# Editing a nanobody against a Bacillales cupin domain

The target is a cupin domain-containing protein from Bacillales.

Target sequence: MEIYRAYLQPNSTYYPEKHHHNTTELATIMSGTITININNESYILNQHDSISFSTDGTHSYANHTNDVVVLHIILKYEI

Starting nanobody, numbered sequentially rather than by an antibody scheme: QVQLVESGGRLVQTGGSLRLSCAASGDTFSIQPMGWFRQAPGKEREFVAAIDRGGSMMYYADSVAGRFTISRDNAKNTVALQMNSLKPEDTAIYYCAATRNRDPLAPYDYWGQGTQVTVSS

This is the structural model for those sequences.
């Protein structure tokens, strides 16, 4: 299990490559508003919202605002 | 082929600040994220911070978040780590790293030789 603080800059989209089997991400929004796309579905998250998803599919993070988005991220590797 | 060379490590007092720099050379167009790792005596190497190629996303280990800031200058092929509010626990050899994988949290392909940071109480 790995724990990170992450910062997504204003007006930016981040597309990680993910092919990690058995990896789950829990993202909690510490500040700002982010759009997370998971397997072609969009989720808008505000401060204190959380989302959990498998990272072995396609996902992206978009900050469509003029403020930095601050995230707390937990990665859990199974097996 | 990519070569990474770190600089800036030295002895500082607790509460002090230090800026590390890393220069990349060689096939720098293949580099995607760059990052910093550290290894203290008797411990495994641990992640410190990473930044994607575009500078849009930065990741920090929880232990350094709020005290360390990673930045990148693609024109100079450099990555820097500004370290503030240093603690004795930050004492380690700091390694610059880079990878061809777009995920800053994936395993890293290229490594520097390291620069020593020592924080005295």
């Amino acid at each position: 299990m790995e724990i990170y603080r992450a910062y997504l800059q204003p007006n930016s989209t981040y597309y990680p490559e993910k092919h990690h089997h058995n990896t789950t991400e829990l993202a909690t929004i510490m500040s700002g508003t982010i759009t997370i796309n998971i397997n072609n579905e969009s989720y808008i998250l505000n401060q204190h919202d959380s989302i959990s998803f498998s990272t072995d599919g396609t996902h992206s993070y978009a900050n469509h605002t003029n403020d930095v988005v601050v995230l707390h991220i937990i990665l859990k590797y199974e097996i | 082929q990519v070569q990474l060379v770190e600089s800036g490590g030295r002895l500082v007092q607790t509460g002090g600040s230090l800026r590390l720099s890393c220069a990349a050379s060689g096939d720098t167009f293949s580099i995607q994220p760059m990052g910093w790792f550290r290894q203290a005596p008797g411990k495994e190497r641990e992640f410190v911070a990473a930044i994607d190629r575009g500078g849009s996303m930065m990741y920090y280990a929880d232990s350094v978040a709020g005290r360390f800031t990673i930045s990148r200058d693609n024109a100079k092929n450099t990555v820097a780590l500004q370290m503030n509010s240093l603690k004795p626990e930050d004492t380690a050899i700091y390694y610059c790293a880079a990878t061809r994988n777009r995920d800053p949290l994936a395993p890293y392909d290229y490594w520097g030789q390291g620069t020593q940071v020592t924080v005295s109480s």

Every structure and every effect on binding described here is predicted by computation, not measured.

## D52F, Y59R, P104I and L105Y

What happens when D52F and Y59R in CDR2 are combined with P104I and L105Y in CDR3?

The variant is a far poorer predicted binder than its parent, the best design so far, which here is the starting nanobody. Originally, binder D52 and P104 rest against target Y14, L105 meets target Y4, and Y59 lies across target Y4, A6, Y14 and I73. The variant cannot be placed reliably on the target, so its contacts are unknown and no single edit can be blamed.

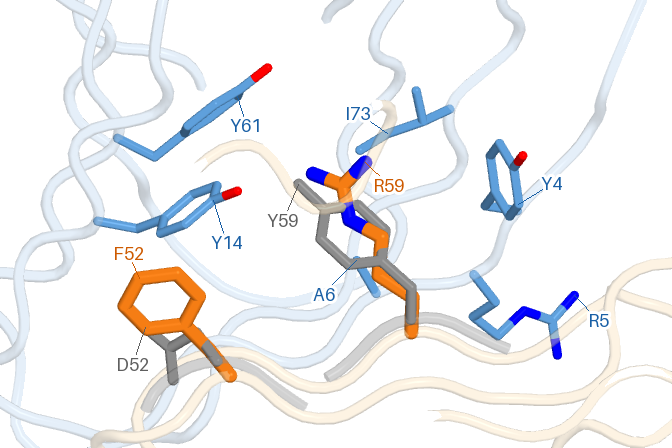
Y59R and D52F near target Y4, A6, Y14 and I73, with old side chains gray, new ones orange and target residues blue. Only one of the repeated predictions is pictured each time, with dashes for its possible hydrogen bonds; the discussion ignores those that don't recur across predictions.

## D103N

How does replacing a CDR3 aspartate with its neutral amide affect the design?

Predicted binding is essentially unchanged, and the parent stays. Binder D103 forms a salt bridge with target K18, whereas N103 contacts target P16 and hydrogen-bonds to H19 and the E17 backbone. Binder R102 also gains hydrogen bonds to this target loop, and Y59 to target Y14. The new interactions may roughly offset the lost charge pair.

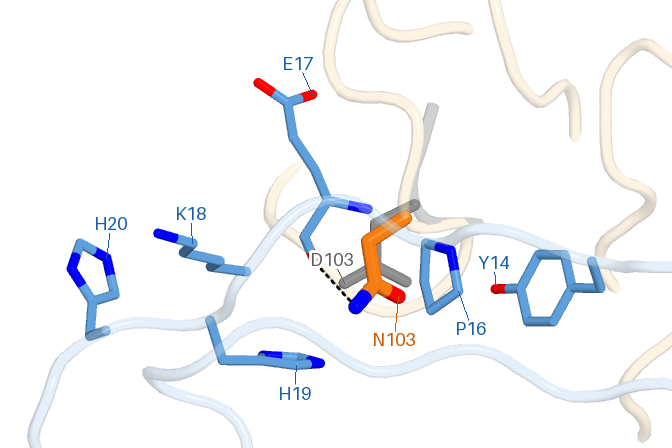
D103N beside target P16, E17, K18 and H19.

## D52Y

What does a tyrosine do at CDR2 position 52?

D52Y is predicted to weaken binding sharply and is dropped. Both side chains touch target Y14, so the contacts alone do not explain the loss. One possibility is that the space holds a short side chain but not a ring.

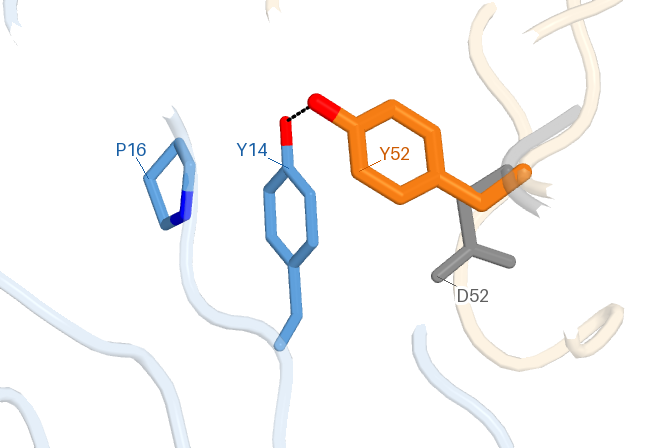
D52Y with target Y14 and P16.

## S56A

Does it matter whether CDR2 position 56 carries a hydroxyl?

S56A leaves predicted binding about level, so the parent is kept. Serine and alanine make the same main-chain hydrogen bond with the backbone of target Q9, which needs no hydroxyl. Hydrogen bonds appear from binder Y59, R102 and D103 to target Y14, Y15 and H19, respectively, without a net benefit.

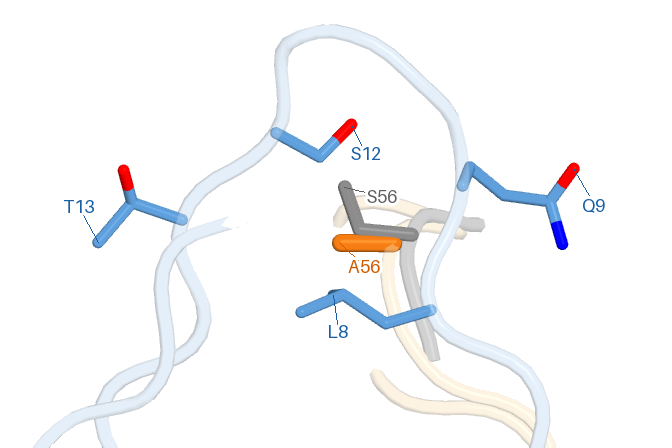
S56A near target L8, Q9, S12 and T13.

## G55K

What follows from putting a long, positive side chain at CDR2 position 55?

The variant is neither a better nor a poorer predicted binder, and it is set aside. Lysine, like glycine, only grazes target Q9, so its charge probably has nothing to pair with.

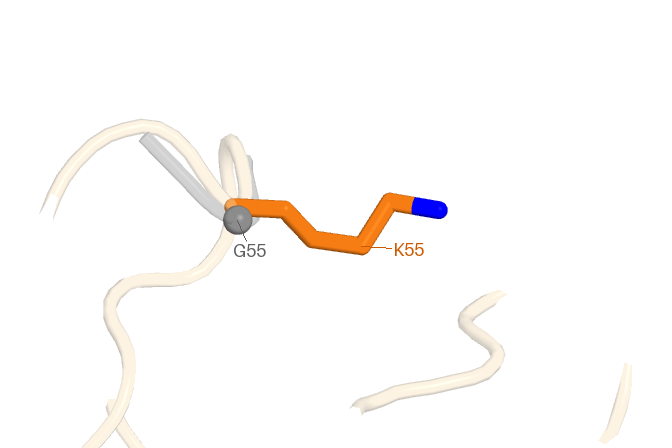
G55K, with no target residue near enough to be drawn.

## G54N, S56A, D103N and A106G

How do G54N and S56A in CDR2 fare alongside D103N and A106G in CDR3?

Together they are predicted to strengthen binding, and this variant becomes the parent. Binder positions 54 and 106 have no consistent target contact before or after. A56 keeps the backbone bond to target Q9, while N103 gives up the salt bridge to target K18 and just brushes E17 and H19. Binder R102 gains hydrogen bonds to target Y15 and E17.

The loop may settle differently, but similar R102 bonds appeared with D103N alone and brought no gain. S56A alone was also neutral, so the credit belongs to the combination.

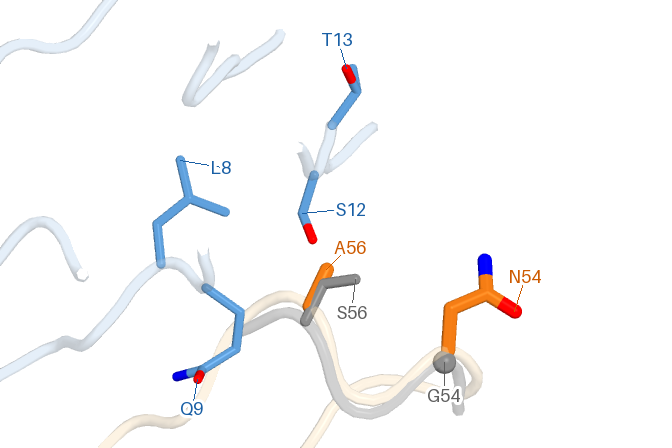
S56A and G54N, shown with target L8, Q9, S12 and T13.

## Y59V

What is the effect of a small, branched side chain at CDR2 position 59?

Y59V makes a poorer predicted binder and is not kept. In the parent, binder Y59 spans target Y4, A6, Y14 and I73 and hydrogen-bonds to Y14. Valine reaches only Y4, and binder D52 and M57 lose touch with target Y14 and Y61, respectively. Although valine is hydrophobic, it seems too short to cover this broad patch.

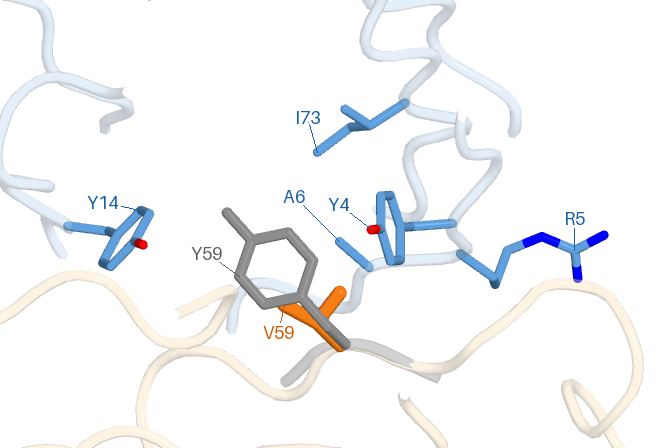
Y59V facing target Y4, A6, Y14 and I73.

## R102L

How does leucine compare with arginine at CDR3 position 102?

Leucine is predicted to weaken binding, so arginine stays. L102 still lies against target E17 and hydrogen-bonds to it through the binder's main chain, but the bonds to the target's Y15 and E17 backbone are gone. A likely reason is that leucine cannot donate a side-chain hydrogen bond or offer a positive charge near the acidic E17.

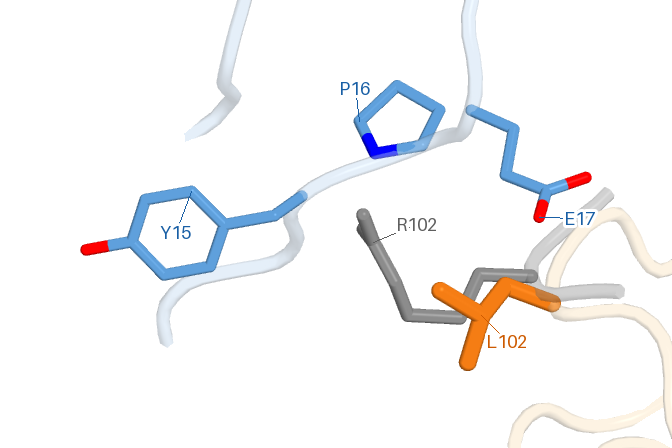
R102L next to target Y15, P16 and E17.

## M57I, R102K, N103Q and L105K

What comes of pairing M57I in CDR2 with R102K, N103Q and L105K in CDR3?

This set is predicted to weaken binding greatly and is discarded. Binder I57 keeps methionine's contacts with target L8, Y14 and Y61 and adds A6. Q103 hydrogen-bonds to target H19 and the E17 backbone, and K105 reaches target L75 as well as Y4. K102 trades arginine's hydrogen bonds to target Y15 and E17 for a main-chain bond to Y14.

That trade could be costly, as could placing charged K105 against hydrophobic residues, but the edits cannot be separated.

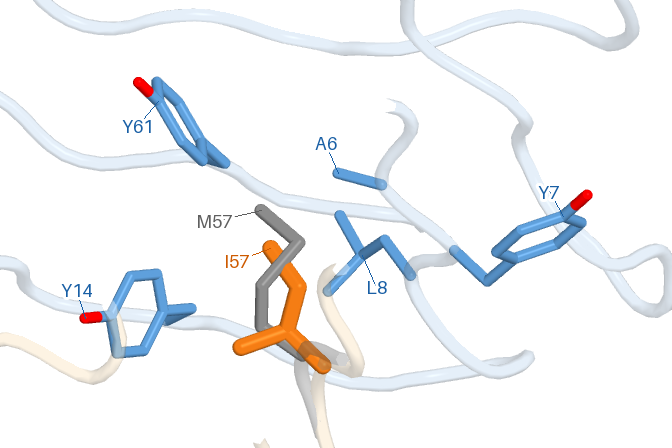
M57I among target A6, L8, Y14 and Y61.

## G55D, Y59H, R102W and L105W

How does the design respond to G55D and Y59H in CDR2 with R102W and L105W in CDR3?

The result is a much poorer predicted binder, and the parent stands. Binder D55 still only grazes target Q9. H59 retains target A6 and Y14 but loses Y4, I73 and the hydrogen bond to Y14. W102 spreads along target Y14 to E17 without arginine's bond to the Y15 backbone. W105 adds target H19, L75 and a hydrogen bond to Y77, while binder P104 leaves target Y14.

The extra surface touched by the tryptophans apparently does not make up for what is lost, though no edit is isolated.

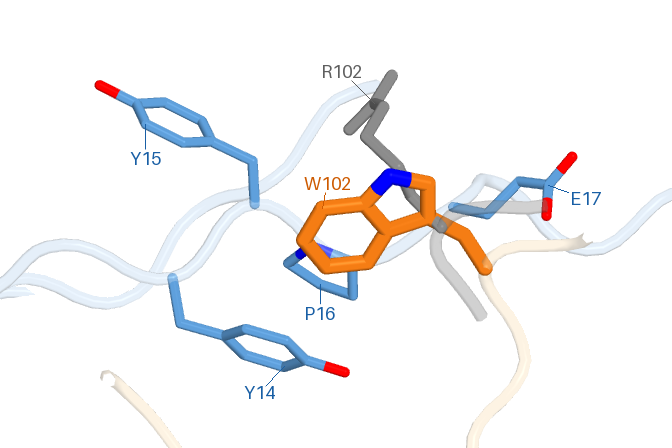
R102W alongside target Y14, Y15, P16 and E17.

## D52T

What does threonine do in place of aspartate at CDR2 position 52?

D52T has little effect on predicted binding and is not adopted. Threonine keeps the contact with target Y14, although binder R102 loses its backbone-to-backbone bond with target E17. Set beside D52Y, this suggests that compact size matters more here than negative charge.

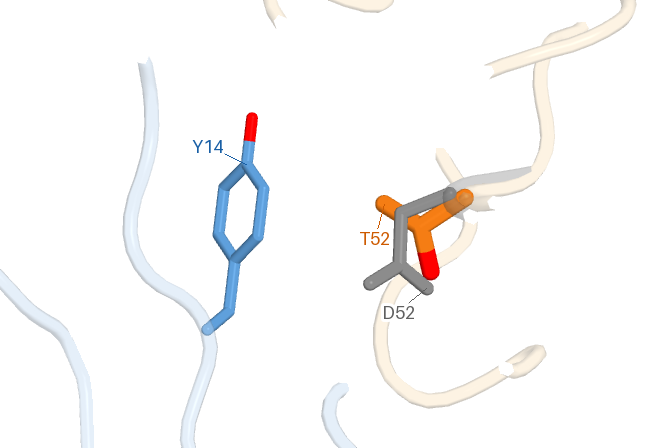
D52T beside target Y14.

## A56H

What changes when CDR2 position 56 carries an imidazole ring?

Predicted binding holds steady, and the parent keeps its alanine. Binder H56 preserves the backbone bond with target Q9, touches target S12 and hydrogen-bonds to the T13 backbone. These additions may be worth little because they compete with water at the edge of the interface.

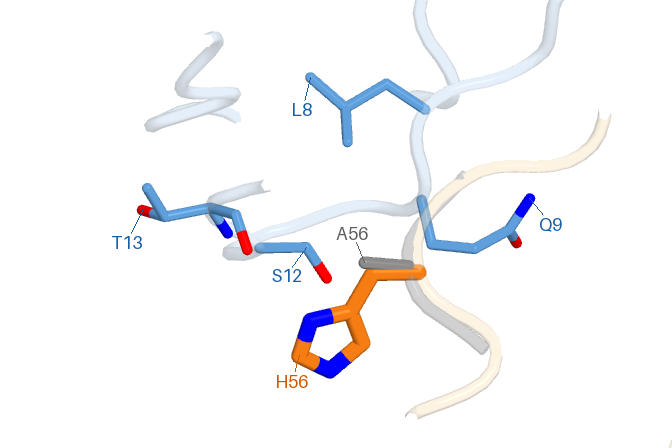
A56H near target Q9, S12 and T13.

## D52H

How does histidine fare at CDR2 position 52?

It is predicted to weaken binding severely and is rejected. H52 still touches target Y14, but binder Y59 loses target I73, and R102 loses its backbone-to-backbone bond with target E17. That bond also vanished harmlessly with D52T, so crowding is the likelier explanation. Every ring tried here accompanies a large predicted loss.

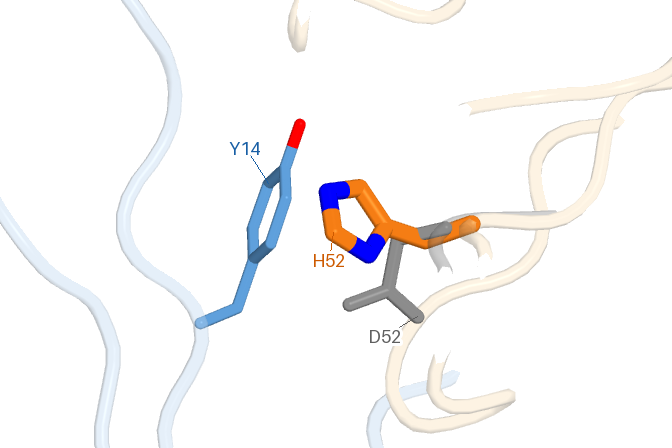
D52H with target Y14.

## A56S, M57Y, Y59W and N101H

What is the combined effect of A56S, M57Y and Y59W in CDR2 and N101H in CDR3?

The variant is a poorer predicted binder and goes no further. Binder S56 keeps the backbone bond to target Q9, and H101, like asparagine, only skims target E17. Y57 gains target A6 and Y7 but gives up Y61. W59 covers target Y4, A6 and I73 yet loses Y14, as does binder D52. The larger rings may disturb the fit around target Y14, though neither is tested alone.

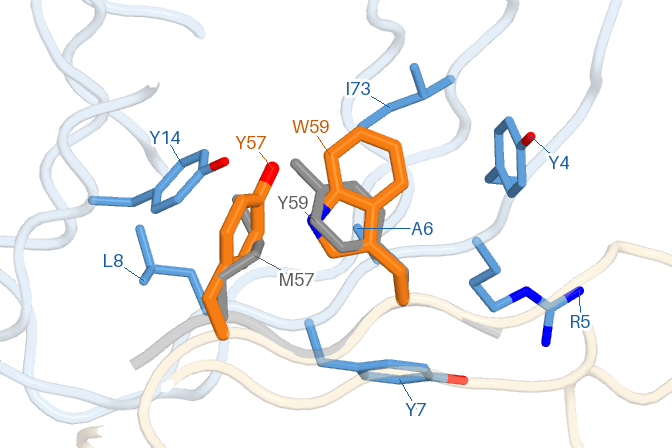
M57Y and Y59W with target Y4, A6, Y7, L8, Y14 and I73.

## A56G, R102T, P104F and L105G

Where do A56G in CDR2 and R102T, P104F and L105G in CDR3 leave the design?

They are predicted to weaken binding, so none is carried forward. Binder G56 keeps its bond to target Q9, T102 hydrogen-bonds to target Y14, Y15 and E17, and F104 touches Y14 as proline did. G105 makes only glancing contact with target E2 and Y4, and binder D52 leaves target Y14. Removing leucine's cover of Y4 is one plausible cost, but the cause is unresolved.

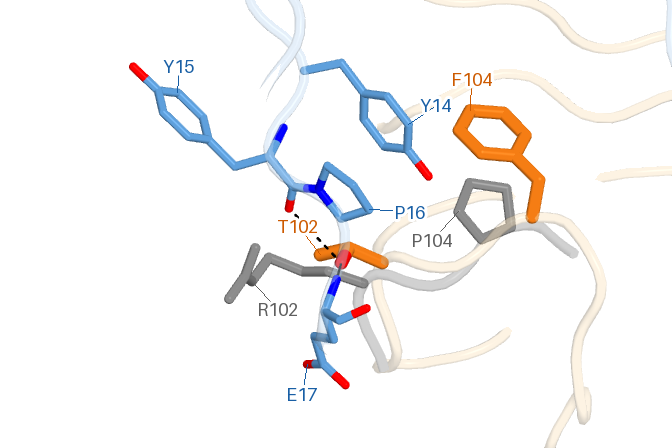
R102T and P104F near target Y14, Y15, P16 and E17.

## Y59A

What happens when CDR2 position 59 is reduced to a methyl group?

Y59A is a far poorer predicted binder, and tyrosine is retained. Where tyrosine covered target Y4, A6, Y14 and I73, alanine merely brushes R5 and A6. Binder D52 loses target Y14, and M57 loses target L8 and Y61. New contacts, including a salt bridge from binder D62 to target R5, do not compensate. With valine costing less than alanine, the ring appears both to cover the patch and to support its neighbors.

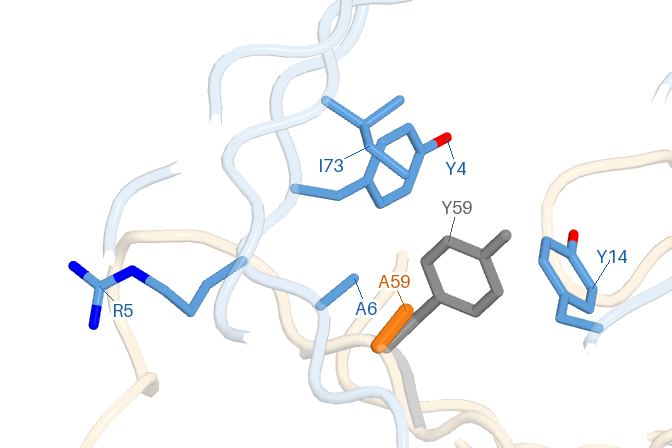
Y59A opposite target Y4, R5, A6, Y14 and I73.

## P104A

How does exchanging proline for alanine at CDR3 position 104 play out?

P104A is predicted to strengthen binding, and the variant becomes the parent. Proline rests against target Y14, whereas alanine hydrogen-bonds to it through the main chain. Binder R102 and N103 now contact target P16, and N103 bonds to the E17 backbone, though R102 loses its backbone-to-backbone bond there.

Removing proline frees a backbone NH and loosens the loop, which may improve its fit. Isoleucine and phenylalanine also free that NH but appeared only in poorer combinations, so small size could matter too.

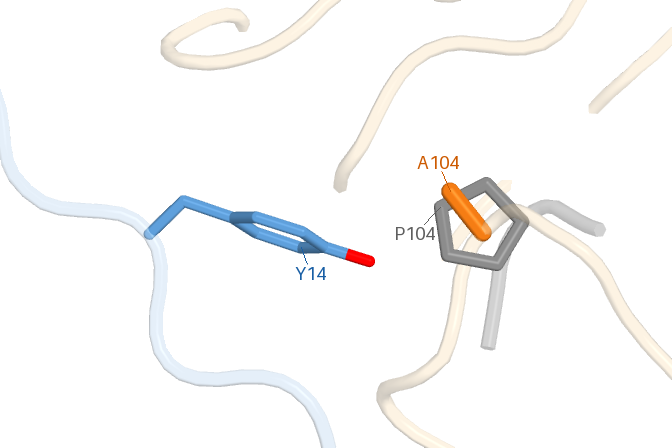
P104A beside target Y14.

## Q32N, P33T, G55E and N101S

What results from Q32N and P33T in CDR1, G55E in CDR2 and N101S in CDR3?

Predicted binding is about the same, so the parent remains. Neither CDR1 position has a lasting target contact, and binder E55 only grazes target Q9. S101 loses the hydrogen bond that asparagine makes to target E17 in this parent. Gains elsewhere, such as a main-chain bond from binder R102 to target Y14, may balance that loss.

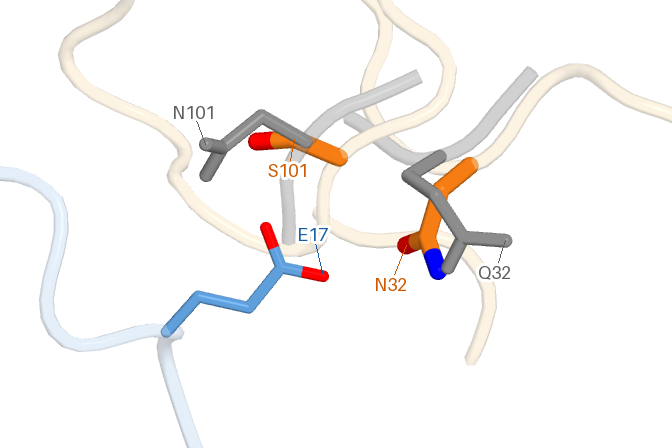
N101S and Q32N, shown with target E17.

## The resulting design and what the target favors

The best design overall carries G54N, S56A, D103N, P104A and A106G. It is a far better predicted binder than the starting nanobody, and its interface is modelled with confidence.

Final sequence: QVQLVESGGRLVQTGGSLRLSCAASGDTFSIQPMGWFRQAPGKEREFVAAIDRNGAMMYYADSVAGRFTISRDNAKNTVALQMNSLKPEDTAIYYCAATRNRNALGPYDYWGQGTQVTVSS

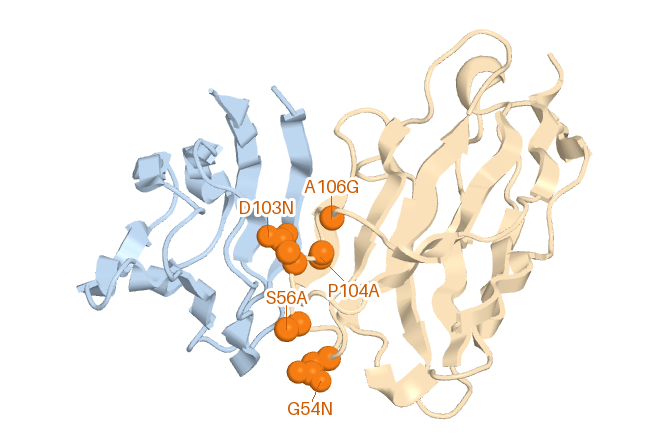
The whole final complex, with the target pale blue, the binder pale orange and side chains that differ from the start as orange spheres.

The predictions favor a binder that pairs its backbone with a target strand and covers the adjoining hydrophobic surface. Binder A56, M58 and Y60 bond to the main chain of target Q9, Y7 and R5, respectively. Tyrosine is the preferred residue at binder position 59, spanning target Y4, A6, Y14 and I73. M57 covers target L8, Y14 and Y61, while F47 and L105 meet target Y4, though none of these is edited alone.

Along the target's Y14 to E17 stretch, the predictions favor hydrogen-bonding partners in CDR3: arginine at 102, alanine rather than proline at 104, and asparagine tolerated at 103. Binder position 52 suits a compact aspartate or threonine, while 55 and 56 accept varied side chains with little predicted effect.

The changes to avoid are rings at binder position 52, small side chains at 59 and leucine at 102. Added contacts alone do not reliably improve predicted binding.